A tryptophan sits in a helix of our target, part of a nonpolar patch with glutamate-rich loops nearby. The target is a coil containing protein from unclassified Caudoviricetes, possibly just one domain of it.

Here is its sequence: MAHSEARKISNGQMSSILCGDPLFWRFLKEWVWAHTEVELFISNKEQCKKSVYWLFEVESRSELNEGAAATSWRRVHKDFKRWKDVF

And here is our starting minibinder, 91 residues long: HKMTLRERIRRKMRNAFEERQKNQEKAKKIYKKKMAKAGGGESKEEVKAEYKAERSKNNAIFFNTLDELEAEEAAAEAAGALDVEVDEDEQ

The predicted pose of the binder on its target:
């Protein structure tokens, strides 16, 4: 397999990729319920995007690349990778 | 109904989220008030930047609190203490 420039994926780009992944939809619903008791409805990429924006208090994907939102995103992304490995 | 340490930690996580929501509502009220008075000491751009920074601060506090509670949960799990009955809260 040829390597690609996409190996340096930003948090914003990663969030876009994950919002299209039904495994991430299930993870995010479970994660948010466990931490907030809010029940999310995620059945498509757009609903997932809105949930991410709500959770991280951002208005665009690029805001996940810097500051406190970047730290918070990396924490949740790490939780997803661990969650996915258990299954 | 008695509460386990596990249940108390989960309650504290939900309380941290509620505190975030409460503080975001406070920030929104201040933002609206300052936007209505923009030009009296701060520009609209400065008011928007302050609001965004305050939201970001409140959200960071929430996630930091979650990190602390998850560390507490992990330590209690290692000690076999998660299912031990505890007092709900102390003053």
């Amino acid at each position: 397999m040829a390597h690609s420039e996409a190996r340096k994926i930003s948090n914003g780009q990663m969030s876009s990729i994950l919002c299209g992944d039904p495994l991430f939809w299930r993870f995010l619903k479970e994660w948010v319920w466990a931490h907030t008791e809010v029940e999310l409805f995620i059945s498509n990429k757009e609903q997932c995007k809105k949930s991410v924006y709500w959770l991280f208090e951002v208005e665009s994907r690029s805001e996940l690349n810097e500051g406190a939102a970047a730290t918070s995103w990396r924490r949740v992304h790490k939780d997803f990778k661990r969650w996915k490995d258990v299954f | 109904h008695k509460m386990t340490l596990r249940e108390r930690i989960r309650r504290k996580m939900r309380n941290a989220f509620e505190e975030r929501q409460k503080n975001q509502e406070k920030a929104k009220k201040i933002y609206k008030k300052k936007m209505a008075k923009a030009g009296g000491g701060e520009s609209k751009e400065e008011v928007k930047a302050e609001y965004k920074a305050e939201r970001s601060k409140n959200n960071a506090i929430f996630f930091n609190t979650l990190d602390e509670l998850e560390a507490e949960e992990a330590a209690a799990e290692a000690a076999g203490a998660l299912d031990v009955e505890v007092d709900e809260d102390e003053q």

That tryptophan is the target's W31, and the binder meets the site with two helices. Every structure and verdict here comes from a computer's prediction of the interface, with no experiment behind it. Substitutions are always in the binder, and we compare each design with the reference, the best so far.

## F63H

We begin on binder helix 2, where F63 rests against the target's W31, L55, F56 and S72. With F63H, predicted affinity decreases sharply, and the model cannot place the binder reliably. Histidine is smaller and more polar, probably a poor match for this greasy patch.

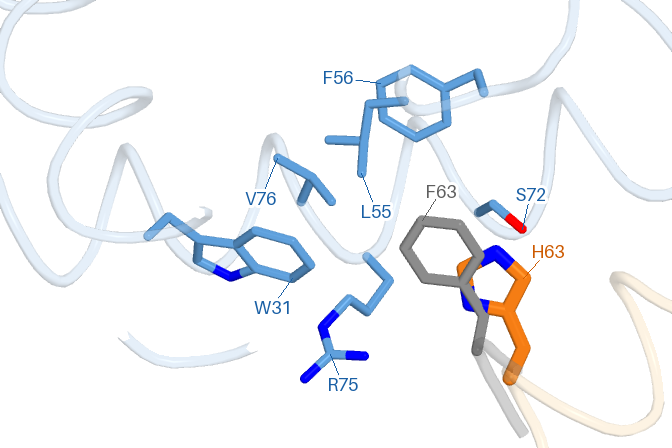
F63H, overlaid on the reference pose near target W31, L55 and F56, with the old side chain gray, the new orange and the target blue. In every panel, a dashed line is a polar contact in that particular model; the description keeps to bonds found in a majority of the models.

## R14W and L66V

R14, on helix 1, lies against target T36 and forms a salt bridge with E37; L66, on helix 2, touches target W31, H35 and R75. Make R14W and L66V together, and the modelled interface deteriorates badly. No dependable pose emerges. Tryptophan may crowd its neighbors, or valine may fall short, but we cannot separate them.

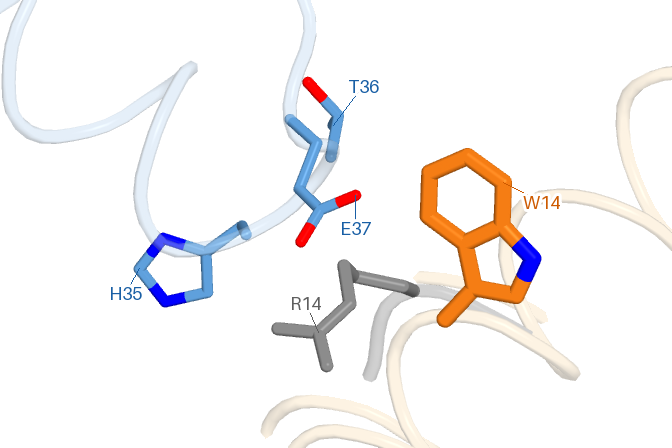
R14W, overlaid on the reference pose beside target H35, T36 and E37.

## R20H

R20, on helix 1, hydrogen-bonds to the backbone of target L55 and pairs with E57. R20H is far less likely to bind, by the model, and its placement is uncertain. Histidine presumably lacks the reach and steady positive charge for both jobs.

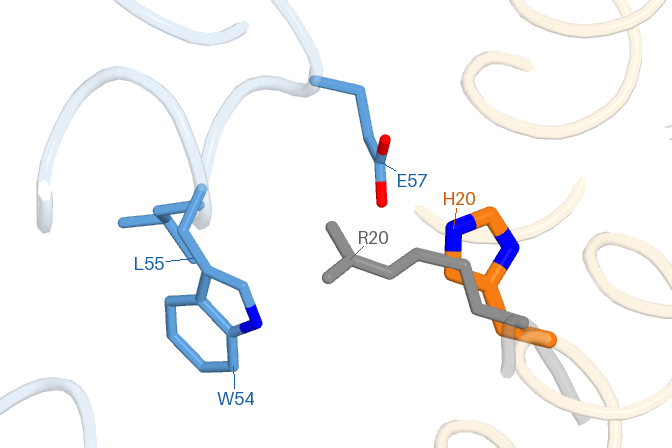
R20H, overlaid on the reference pose near target W54, L55 and E57.

## F17H and Q24N

Staying on helix 1, F17 nestles against target T36, V38 and W54, while Q24 only grazes E57. With F17H and Q24N, predicted affinity decreases, and we get no trustworthy pose. Losing the nonpolar ring is a plausible cause, though neither substitution is tested alone.

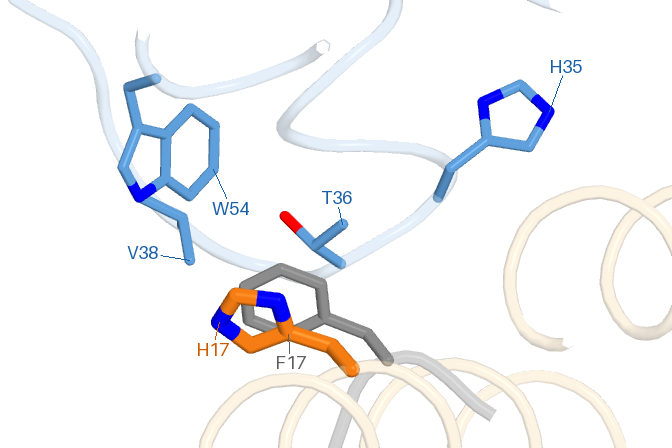
F17H beside target T36, V38 and W54.

## A60L

A60, on helix 2, just brushes the target's A68. Under A60L the modelled interface deteriorates, leaving the binder's position unsettled. Perhaps there is little room for leucine, but so faint a contact explains little.

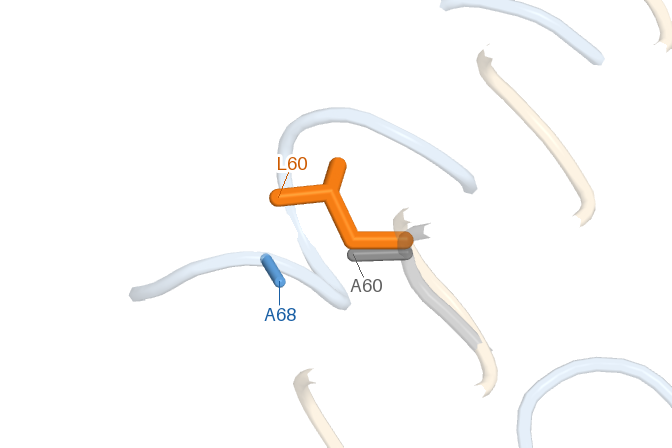
A60L next to target A68.

## K52E

K52, also on helix 2, forms a salt bridge with target E63. K52E reverses the charge, and predicted affinity drops steeply. There is no reliable pose to inspect, but an acid facing an acid would likely turn attraction into repulsion.

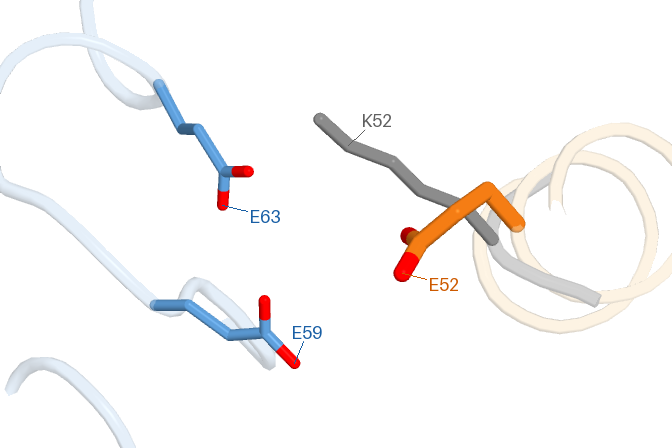
K52E, overlaid on the reference pose near target E59 and E63.

## R55L

One turn along, R55 pairs with the target's E59. The R55L design is less likely to bind, by the model, and lacks a convincing placement. Leucine cannot form that salt bridge, which probably accounts for the loss.

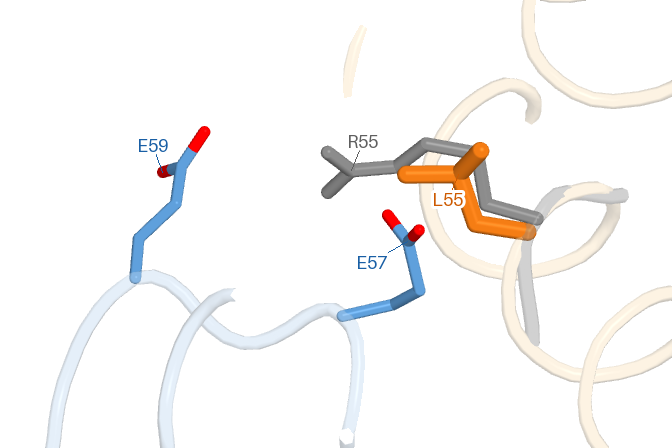
R55L near target E57 and E59.

## N59K

The binder's N59, on helix 2, hydrogen-bonds to the backbone of target F56 and leans on E57. With N59K, the modelled interface deteriorates severely, and the pose becomes uncertain. Despite the nearby acid, a long, charged side chain may sit badly so close to F56.

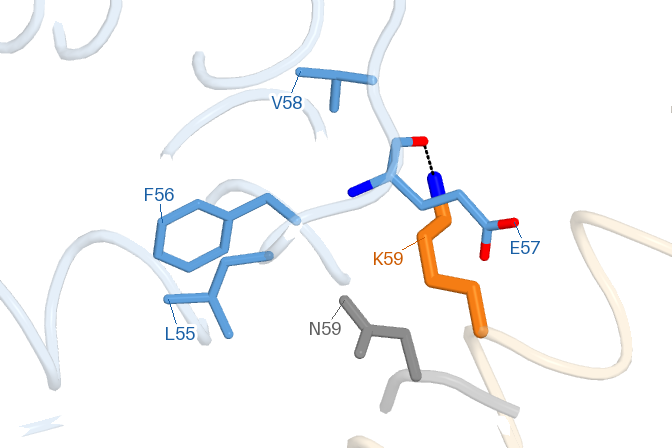
N59K beside target L55, F56, E57 and V58.

## E70G

Farther along helix 2, E70 hydrogen-bonds to target H35 and pairs with R75, though it also lies near the like-charged D79. Predicted affinity decreases with E70G. Glycine makes no lasting target contact, so the lost attractions seem to outweigh any relief from repulsion. It may also loosen the helix.

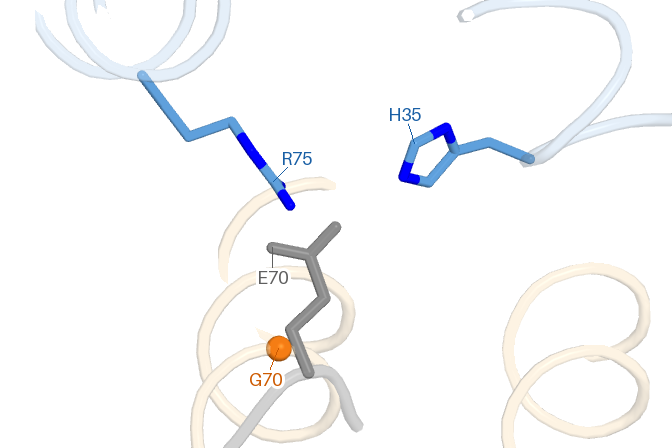
E70G near target H35 and R75.

## R20Y

Back to R20, with its links to the target's L55 backbone and E57. R20Y makes the design much less likely to bind, by the model, again without a settled pose. Tyrosine can donate a hydrogen bond, but like histidine it apparently cannot replace a flexible, charged arginine.

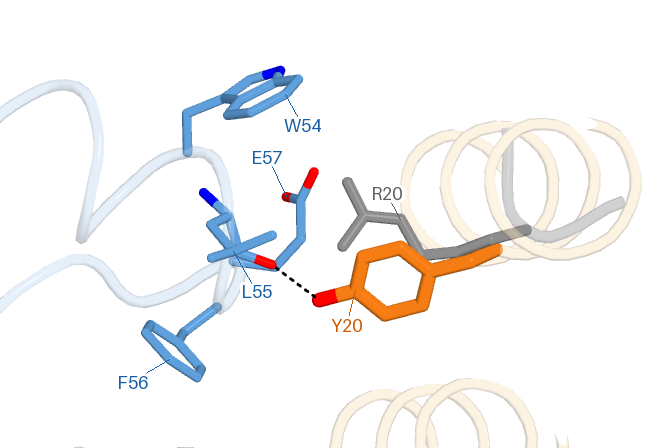
R20Y beside target W54, L55, F56 and E57.

## Q24H and E25K

On helix 1, Q24 skims target E57, and E25 has no regular partner on the target. We try Q24H with E25K, and the modelled interface improves. H24 still only skims E57 and K25 stays clear, while binder N59 gains a hydrogen bond to the target's L55 backbone. A more positive binder may suit this acidic surface, but the contacts credit neither substitution individually. Both enter the reference.

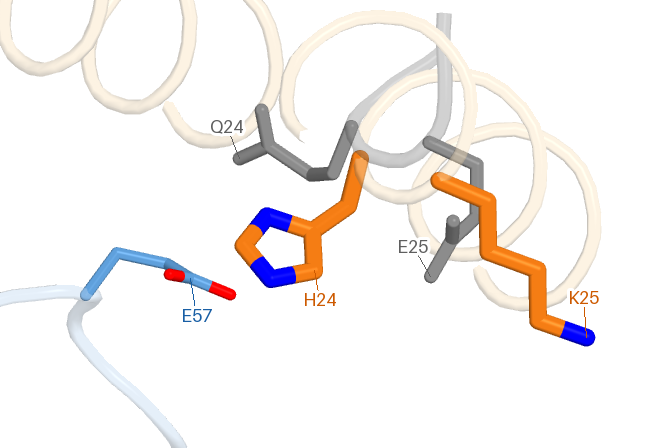
Q24H and E25K, with target E57.

## R10N

In this reference, R10 on helix 1 hydrogen-bonds to the backbone of target A34. R10N brings a large decrease in predicted affinity, and the model loses confidence in the pose. Asparagine is probably too short to reach that backbone.

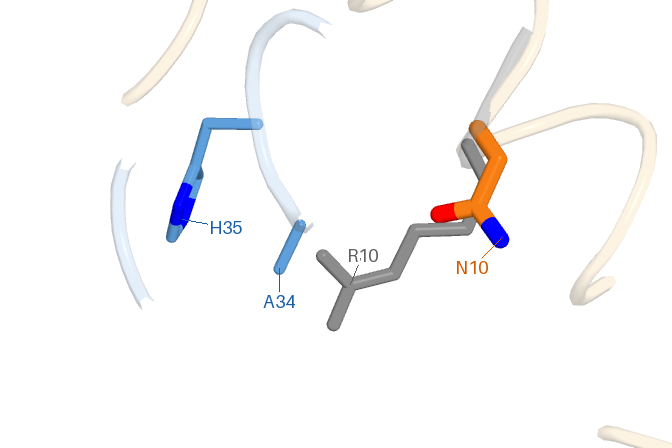
R10N, overlaid on the reference pose near target A34 and H35.

## R14V

R14 lies along the target's E37 and forms a salt bridge with it. With R14V, the design is more likely to bind, by the model. Valine gives up the bridge but sits against both T36 and E37, suggesting that compact packing is worth more here than charge. V14 joins the reference.

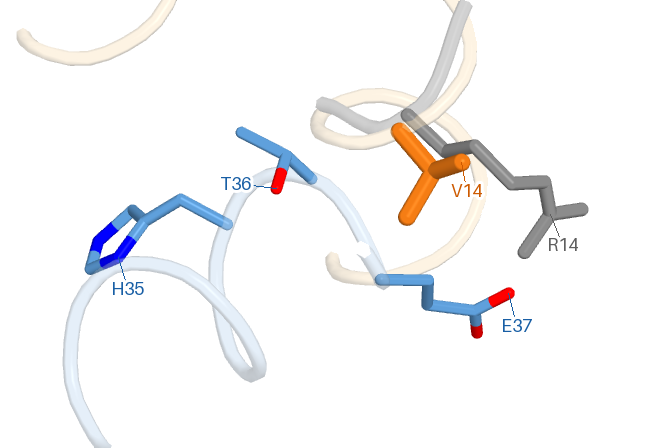
R14V beside target H35, T36 and E37.

## F63W

We return to F63, against target W31, L55, F56 and S72. For F63W, the modelled interface deteriorates dramatically. Tryptophan keeps those neighbors and adds target R75 and V76, but binder K52 loses its salt bridge to E63, and N59 its backbone hydrogen bonds. The larger ring probably nudges helix 2 out of position, so touching more need not mean fitting better.

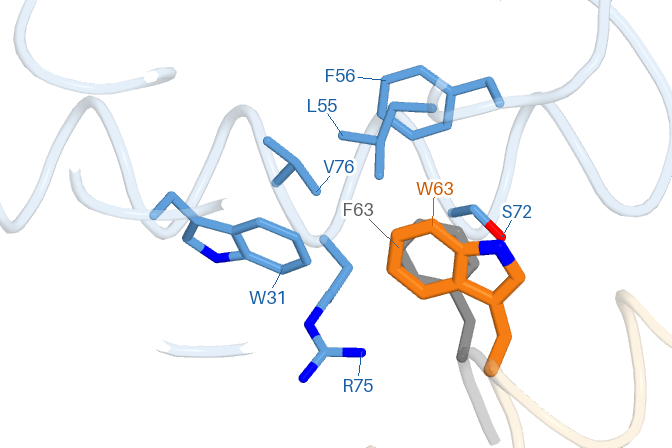
F63W among target W31, L55, F56, S72, R75 and V76.

## N59L

Binder N59 now hydrogen-bonds to the backbone of target L55 and F56 and rests on E57. Substitute N59L, and predicted affinity increases. Leucine trades those bonds for packing against target F56, A68 and A69. Meanwhile, binder R10 settles against A34, and R20 rests on E57 and bonds to the W54 backbone. This spot seems to prefer nonpolar bulk, which would also explain the lysine result. We carry L59 forward.

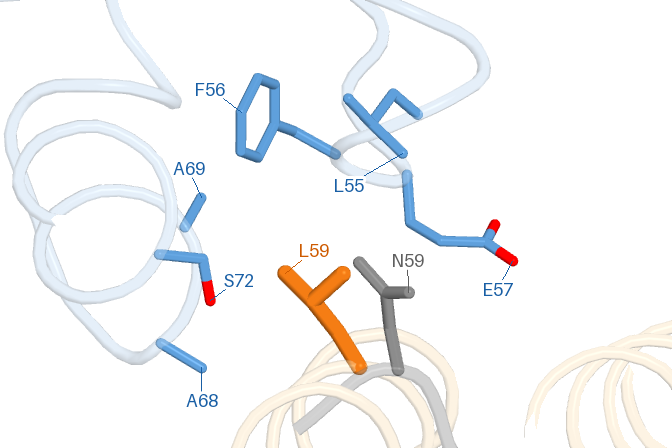
N59L near target F56, E57, A68 and A69.

## R20V and A60L

R20 now holds the target's W54 and L55 backbone as well as E57, while A60 lightly touches A68. Combining R20V and A60L leaves the design far less likely to bind, by the model. V20 merely grazes E57, and L60 hardly meets A68. Binder L59 picks up target S72, but R10 loses packing on A34, K52 loses packing on E63, and H24 loses a hydrogen bond to E57. Both substitutions may contribute, given the earlier results at these positions.

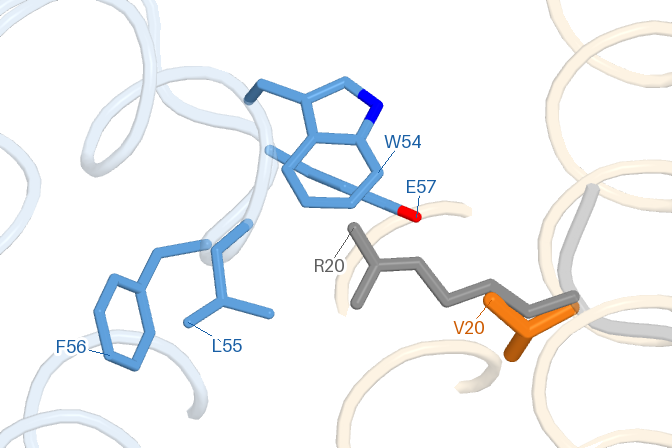
R20V beside target W54, L55, F56 and E57.

## V14R

V14 sits against target T36 and E37, and V14R restores the original arginine. The modelled interface deteriorates. The salt bridge to E37 returns, but the packing at this position goes, as does binder R10's packing on target A34. Again, a compact side chain seems the better fit.

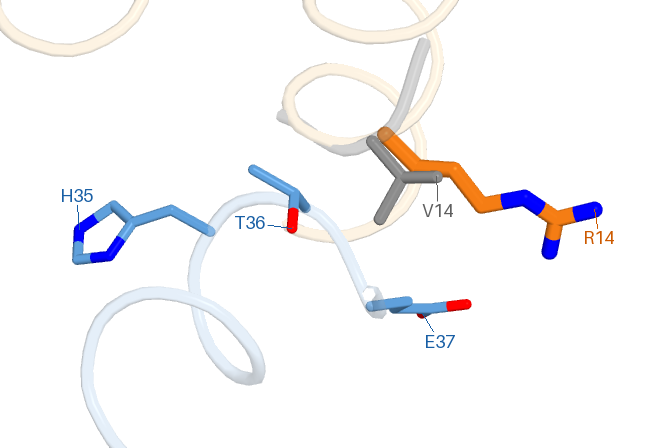
V14R beside target H35, T36 and E37.

## What this target wants

The best design carries R14V, Q24H, E25K and N59L. It is far more likely to bind than the start, by the model, and its predicted interface is confident.

Here is its sequence: HKMTLRERIRRKMVNAFEERQKNHKKAKKIYKKKMAKAGGGESKEEVKAEYKAERSKNLAIFFNTLDELEAEEAAAEAAGALDVEVDEDEQ

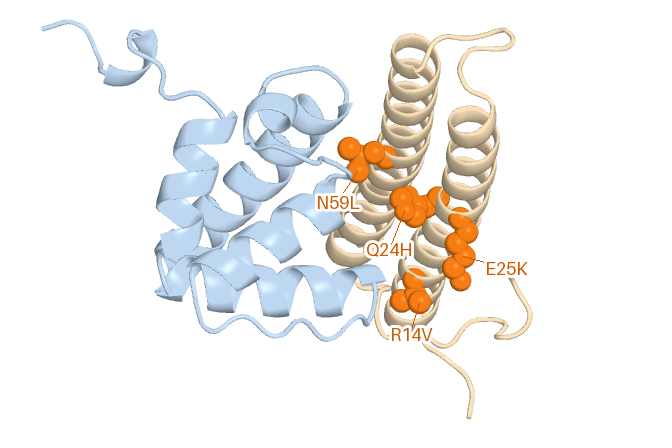
The final complex, with the target pale blue, the binder pale orange and side chains that differ from the start as orange spheres.

The predictions favor a nonpolar center. That means phenylalanine at binder position 63, against target W31, L55 and F56; leucine at 59, against F56, A68 and A69; and compact valine at 14, against T36 and E37. Binder F17 and L66 extend this packing, though they are only changed alongside other residues, and M13, on target H35, is untested.

Around that center, they favor long, charged side chains. Binder R10 reaches the target's A34 backbone and E37, and R20 reaches its W54 and L55 backbone and E57. K52 pairs with target E63 and E66, and R55 with E59. Binder E70 meets target H35 and R75, joined at R75 by the untested D67. H24 and K25 are favored as a pair.

By these predictions, avoid a more polar or larger ring at 63, lysine at 59, leucine at 60, and stripping or reversing the charges at 10, 20, 52, 55 and 70. And judge each salt bridge in its setting, because at position 14 the model prefers close packing.